Mutating a minibinder against a PTS sugar transporter subunit

The target is PTS sugar transporter subunit IIA from a candidate division TA06 bacterium: MIADLLSENSIKLNMSAGSKEEAIQELVGLLVSNDDSLDGKSLFESARDRENRMSTGLGKGVAVFRCRSEDVKQICCSLGIRHGGVEFDAVDGIPVEIFFMIAAPKKVDDTYVRILCRLYRILNQETFRSHLLGARSAKEVFSLVSEEEKEFED

The starting binder has 70 residues: DDEVKKIIKEYKKFVKKIKDADKLYNAAFDVYKEVKKELDDDDDDEDDEEIDDEVEDVVVYILIRGWQIS

This is the structural model for those sequences.
Amino acid sequence: MIADLLSENSIKLNMSAGSKEEAIQELVGLLVSNDDSLDGKSLFESARDRENRMSTGLGKGVAVFRCRSEDVKQICCSLGIRHGGVEFDAVDGIPVEIFFMIAAPKKVDDTYVRILCRLYRILNQETFRSHLLGARSAKEVFSLVSEEEKEFED
Amino acid sequence: DDEVKKIIKEYKKFVKKIKDADKLYNAAFDVYKEVKKELDDDDDDEDDEEIDDEVEDVVVYILIRGWQIS
């Protein structure tokens, strides 16, 4: 469950990023603040390089950053909201306001793939995105993610 | 591994005709499972990072298609 990967310390409702790289840095910072065994520079470079290869600004105001590294022992996730948006050159021209980052072990496994599939499904739901943008606390974000995931557990 | 790359190539062709986002999300997991089955049937467990990257890339490619048609 994506909600099991989130906590108040991995959610930031007031990101200040003005660029892709600044957004990546803020989301990596949340991950490192929860797990000091993580190499923030390595995670940043991995996510930046993957973003340069294929942008994660998929449209609809959402970006999903991904990095895999030997330093990651268990999948971890961070979520950020940047009101006003960050320009991503997305195909629909909409600046990105909702950011997820997934850091995972180097080897692709069942858990990682299930999380990717689930995350892309819930983020594609307009009502979910609208609720995230209106969230006023990390607890509210956690509840929204938990409730949305339950629709796909069947 | 040539069989893994063949599986990935066939899935990329297959998903181009799918117009249902839920079917695309299922196909994304299916390509991963097919590759995993191929690797498990081969006693030579490959630790090749290139293959892991290729599997991730095709999974995300399919997920993005589901995103684009919704």

The target site combines basic residues, including Arg50, Arg66, Arg68 and Lys107, with hydrophobic ones such as Leu58, Val113 and Tyr120, and the acidic Asp110. The binder meets it mainly through helices 2 and 4. All structures and binding effects here are predictions, not measurements. In each contact below, the binder residue comes first and its target partners follow.

Step 1 combines Tyr32Arg, Ile64Met and Ser70Ala. Tyr32, on helix 2, lies against target Val108, Asp109, Asp110 and Val113 and hydrogen-bonds to Asp110; Ile64 touches Leu58, and Ser70 bonds to Asn124. The modelled interface deteriorates. Met64 adds Tyr120, but Ala70 loses its bond and Arg32 sits near Lys107, so lost contacts and charge repulsion may both contribute.

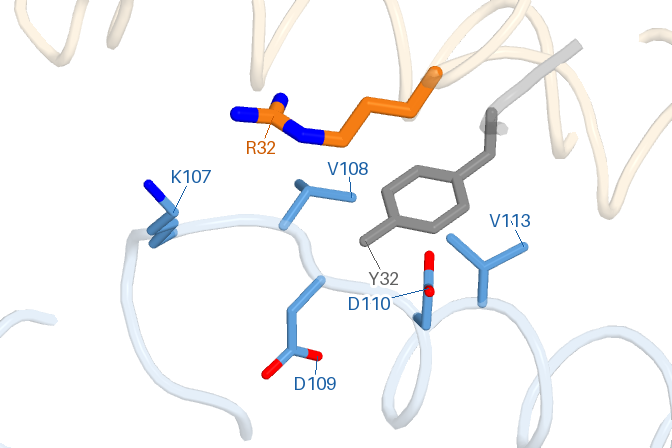
Tyr32Arg beside target Lys107, Asp110 and Val113, with the old side chain gray, the new one orange and target residues blue. These views use one predicted model apiece and draw its polar contacts as dashes; the text follows the consensus of the predictions, so the two can differ.

Step 2 tries Tyr32Lys, Asp47Ala and Val59Leu. Besides the tyrosine, this replaces an aspartate grazing target Lys107 and a valine resting on Val113. The variant ranks far lower. Leu59 adds Leu116, but Lys32 manages only a hydrogen bond to the Val108 backbone, suggesting that the ring's broad contact is missed.

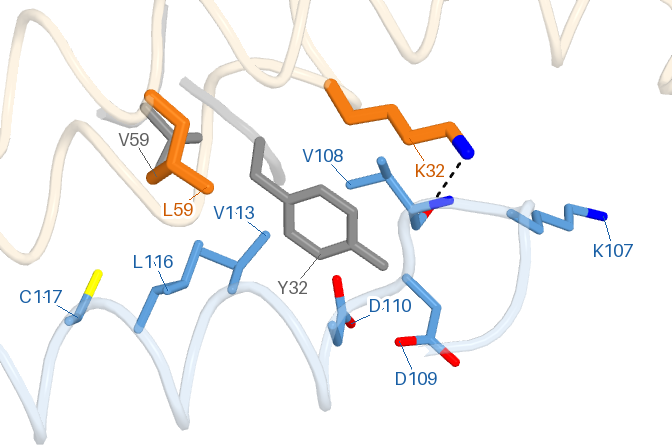
Tyr32Lys and Val59Leu near target Val108, Val113 and Leu116.

Step 3 introduces Phe29Leu, Asp52Tyr and Glu56Gln. Phe29 touches target Val113 and Arg114, Asp52 bonds to the Val108 backbone, and Glu56 forms salt bridges with Arg50, Arg66 and Arg68. The set is computed to be highly unfavorable. Leu29 keeps its partners, but Tyr52 loses the backbone bond and neutral Gln56 cannot form salt bridges. Either loss could matter.

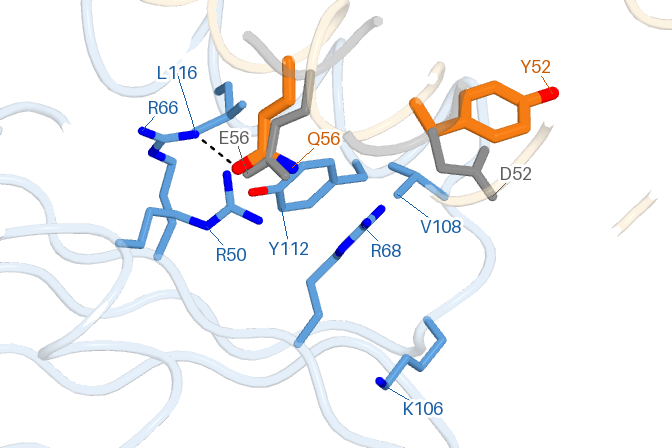
Glu56Gln and Asp52Tyr with target Arg50, Arg66, Arg68 and Val108.

Step 4 makes Asp47Gln, Asp57Tyr and Val60Phe. Asp47 lies near target Lys107; on helix 4, Asp57 pairs with Arg50 and Arg53, and Val60 touches Arg66. The mutations are predicted to weaken binding. Gln47 meets Lys107 and both rings reach Met54, but the added packing perhaps fails to repay the lost salt bridges.

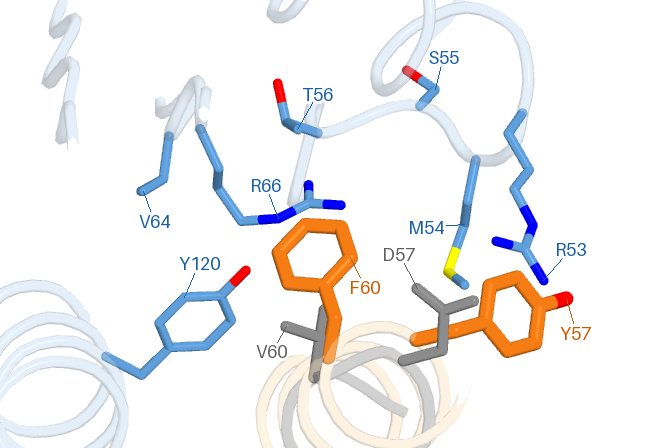
Val60Phe and Asp57Tyr near target Arg53, Met54 and Arg66.

Step 5 alters helix 2 with Asp22Pro, Tyr32Lys and Lys36Gln. Asp22 pairs with target Arg121, while Tyr32 and Lys36 engage Asp110. The combination is predicted to be strongly deleterious. No reliable binding geometry emerges, though removing the ring and placing proline in a helix are plausible causes.

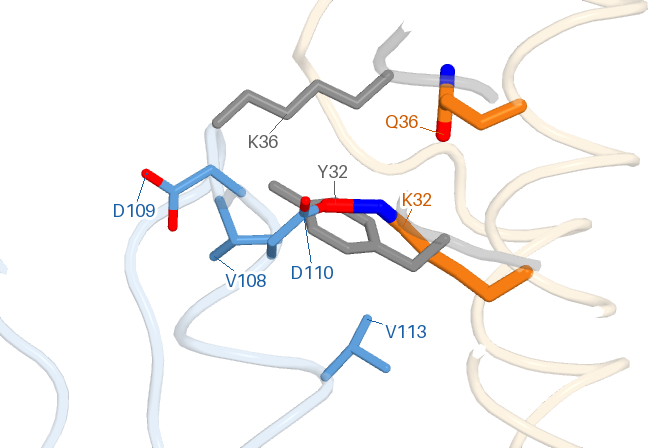
Tyr32Lys and Lys36Gln with target Asp110 and Val113.

Step 6 applies Asp22Gly, Ala28His and Lys36Arg, replacing the salt-bridge partners of target Arg121 and Asp110 and an alanine that grazes Cys117. This design ranks much lower and cannot be placed with confidence. Glycine may loosen the helix, or histidine may crowd its neighbors.

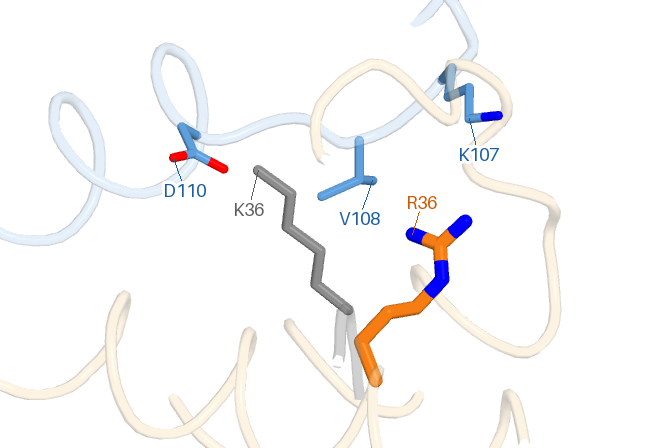
Lys36Arg, laid onto the earlier design's pose, near target Lys107, Val108 and Asp110.

Step 7 brings Asp22Gly, Val59Phe and Ser70Glu, at positions contacting target Arg121, Val113 and Asn124, respectively. Predicted binding weakens sharply. The placement is again too uncertain to read contacts, although phenylalanine might be too bulky here.

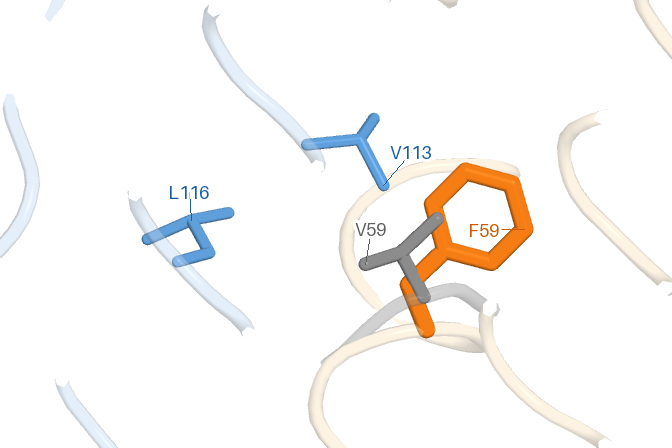
Val59Phe beside target Val113 and Leu116.

Step 8 tests Trp67Asn alone. Near the end of helix 4, the tryptophan lies among target Leu58, Lys60, Val62, Tyr120, Leu123 and Asn124. The mutation is computed to be unfavorable. Asn67 bonds to the Tyr120 backbone but no longer reaches Val62 or Leu123, so this patch probably prefers a large hydrophobic group.

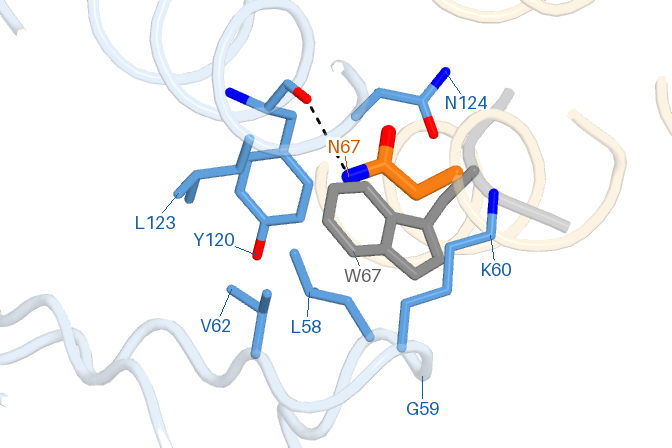
Trp67Asn among target Leu58, Val62, Tyr120 and Leu123.

Step 9 is Asp52Asn, on helix 4, where the aspartate touches target Lys107 and Val108 and bonds to the latter's backbone. The modelled interface improves, and this becomes the parent sequence. Asn52 keeps those contacts, while binder Glu46 gains a salt bridge to Lys107 and Asn26 a hydrogen bond to Arg121. The similarly sized amide may let the binder settle better, though its own contacts do not explain the gain.

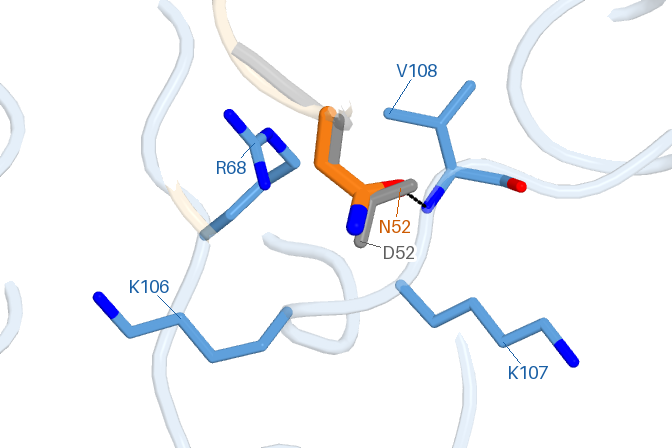
Asp52Asn beside target Lys107 and Val108.

Step 10 combines Asp22Glu, Tyr25Phe and Glu46Gly. Asp22 now only grazes target Arg121, Tyr25 touches Arg121 and bonds to Asn124, and Glu46 pairs with Lys107. The set is predicted to be neutral and is not kept. Glu22 bridges to Arg121 and Phe25 reaches Tyr120, possibly offsetting the salt bridge lost with Gly46.

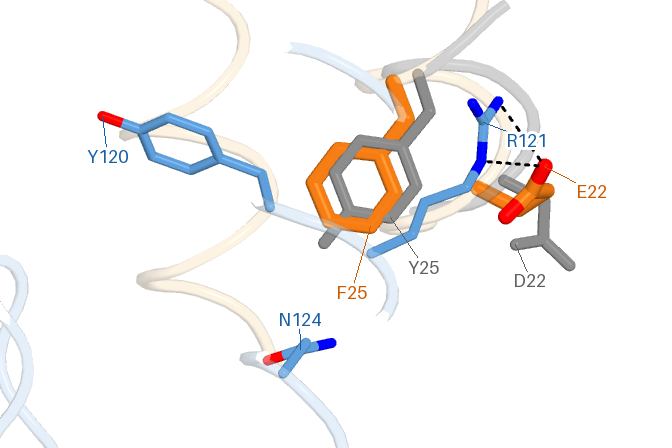
Tyr25Phe and Asp22Glu with target Tyr120, Arg121 and Asn124.

Step 11, Gly66His, changes a helix 4 residue that scarcely meets target Asn124. The rank is essentially unchanged, and the parent sequence stays. Histidine makes equally little contact, suggesting a peripheral position.

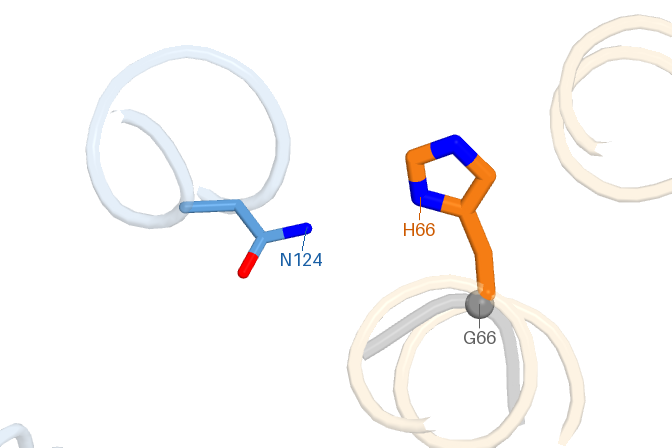
Gly66His near target Asn124.

Step 12 exchanges aromatics through Tyr25Phe, Phe29Tyr and Trp67Phe. Tyr25 contacts target Arg121 and Asn124, Phe29 touches Val113 and Arg114, and Trp67 covers the Leu58 patch. The trio is predicted to be beneficial and enters the parent sequence. Phe25 lies against Tyr120, Arg121 and Asn124, Tyr29 hydrogen-bonds to Asp110 and Arg114, and Phe67 retains most of tryptophan's packing. Binder Ile64 gains Met54 and Tyr120, although the binder's Lys33 and Lys36 lose their bridges to Asp110. The new hydroxyl and repacking may both help, but no single mutation can be credited.

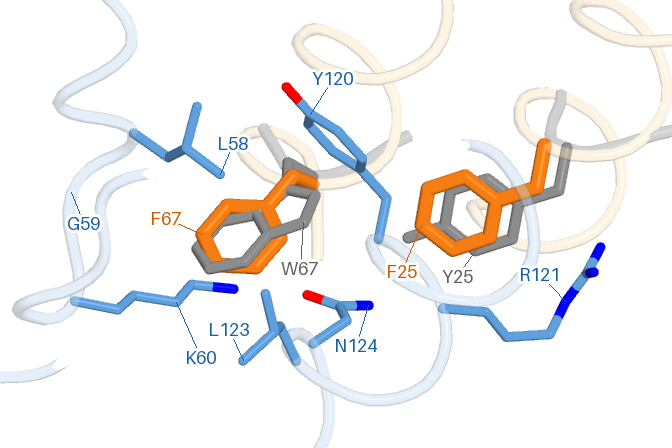
Trp67Phe and Tyr25Phe among target Leu58, Tyr120, Arg121 and Asn124.

Step 13 makes Phe25Leu, replacing the helix 2 ring that spans target Tyr120, Arg121 and Asn124. The modelled interface deteriorates greatly. Leu25 retains only Arg121, which suggests that a broad, flat side chain matters more than hydrophobicity alone.

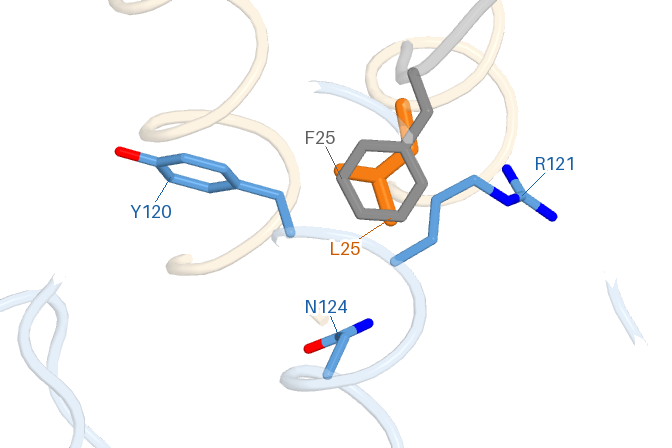
Phe25Leu beside target Tyr120, Arg121 and Asn124.

In step 14, Asp22Gln replaces the acid paired with target Arg121. The computed effect is neutral, so the parent sequence stands. Gln22 hydrogen-bonds to the same arginine, apparently an adequate substitute for the salt bridge.

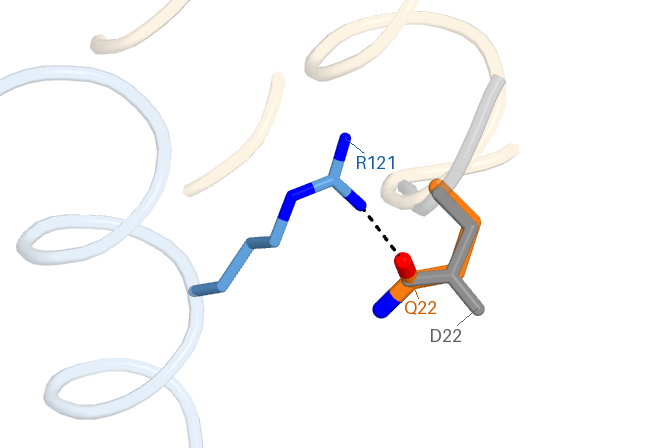
Asp22Gln with target Arg121.

Step 15 tries Ile69Leu at the end of helix 4, where isoleucine has no lasting target contact. It ranks about level and is not adopted. Leucine finds no steady partner either, which probably explains the result.

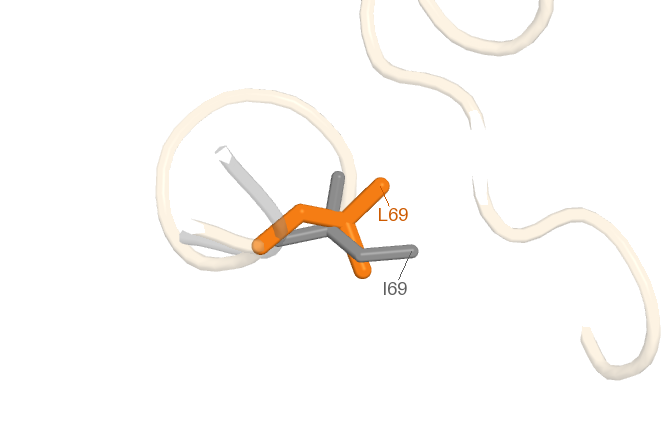
Ile69Leu, with no target residue close enough to draw.

Step 16 places Asp47Trp in helix 3, where the aspartate skims target Lys107. Predicted binding hardly changes, and the mutation is dropped. Trp47 rests on Lys107 and Val108, but binder Glu46 loses its bridge to Lys107, so the effects may cancel.

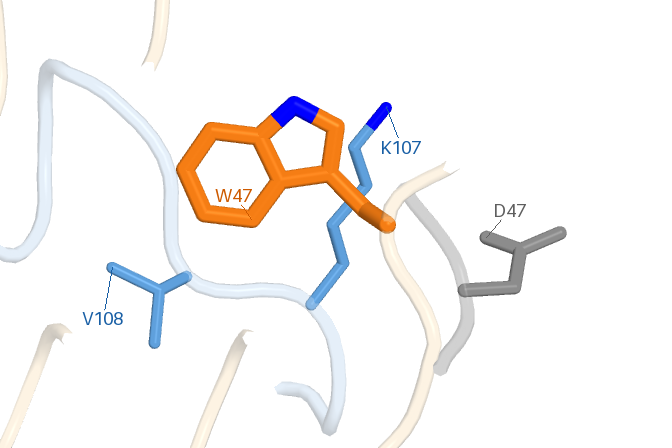
Asp47Trp near target Lys107 and Val108.

The best design carries Tyr25Phe, Phe29Tyr, Asp52Asn and Trp67Phe, ranks higher than the start, and has a confidently predicted interface: DDEVKKIIKEYKKFVKKIKDADKLFNAAYDVYKEVKKELDDDDDDEDDEEINDEVEDVVVYILIRGFQIS

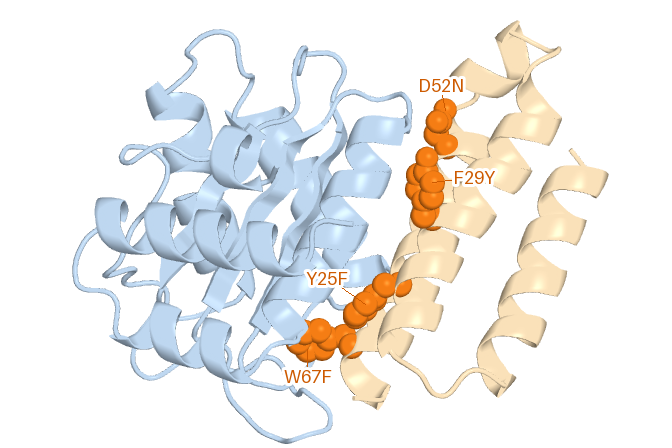
The final complex, with the target pale blue, the binder pale orange and the mutated side chains as orange spheres.

Against this target, the predictions favor a binder with aromatic rings at 25 and 67, around target Tyr120 and Leu58, and tyrosines at 29 and 32 beside target Asp110. They also favor asparagine at binder position 52 against the target's Val108 backbone, acids at 53, 56 and 57 facing its arginines, and aliphatic side chains at 59, 60, 63 and 64. Single mutations support the choices at 25, 52 and 67; the rest depend on grouped mutations or modelled contacts alone. Binder positions 22, 47, 66 and 69 tolerate some change. The predictions argue against giving up the rings at 25 or 67 and, less directly, against basic residues at 32, losing the acids at 56 or 57, bulky rings at 52, 59 or 60, and glycine or proline at 22.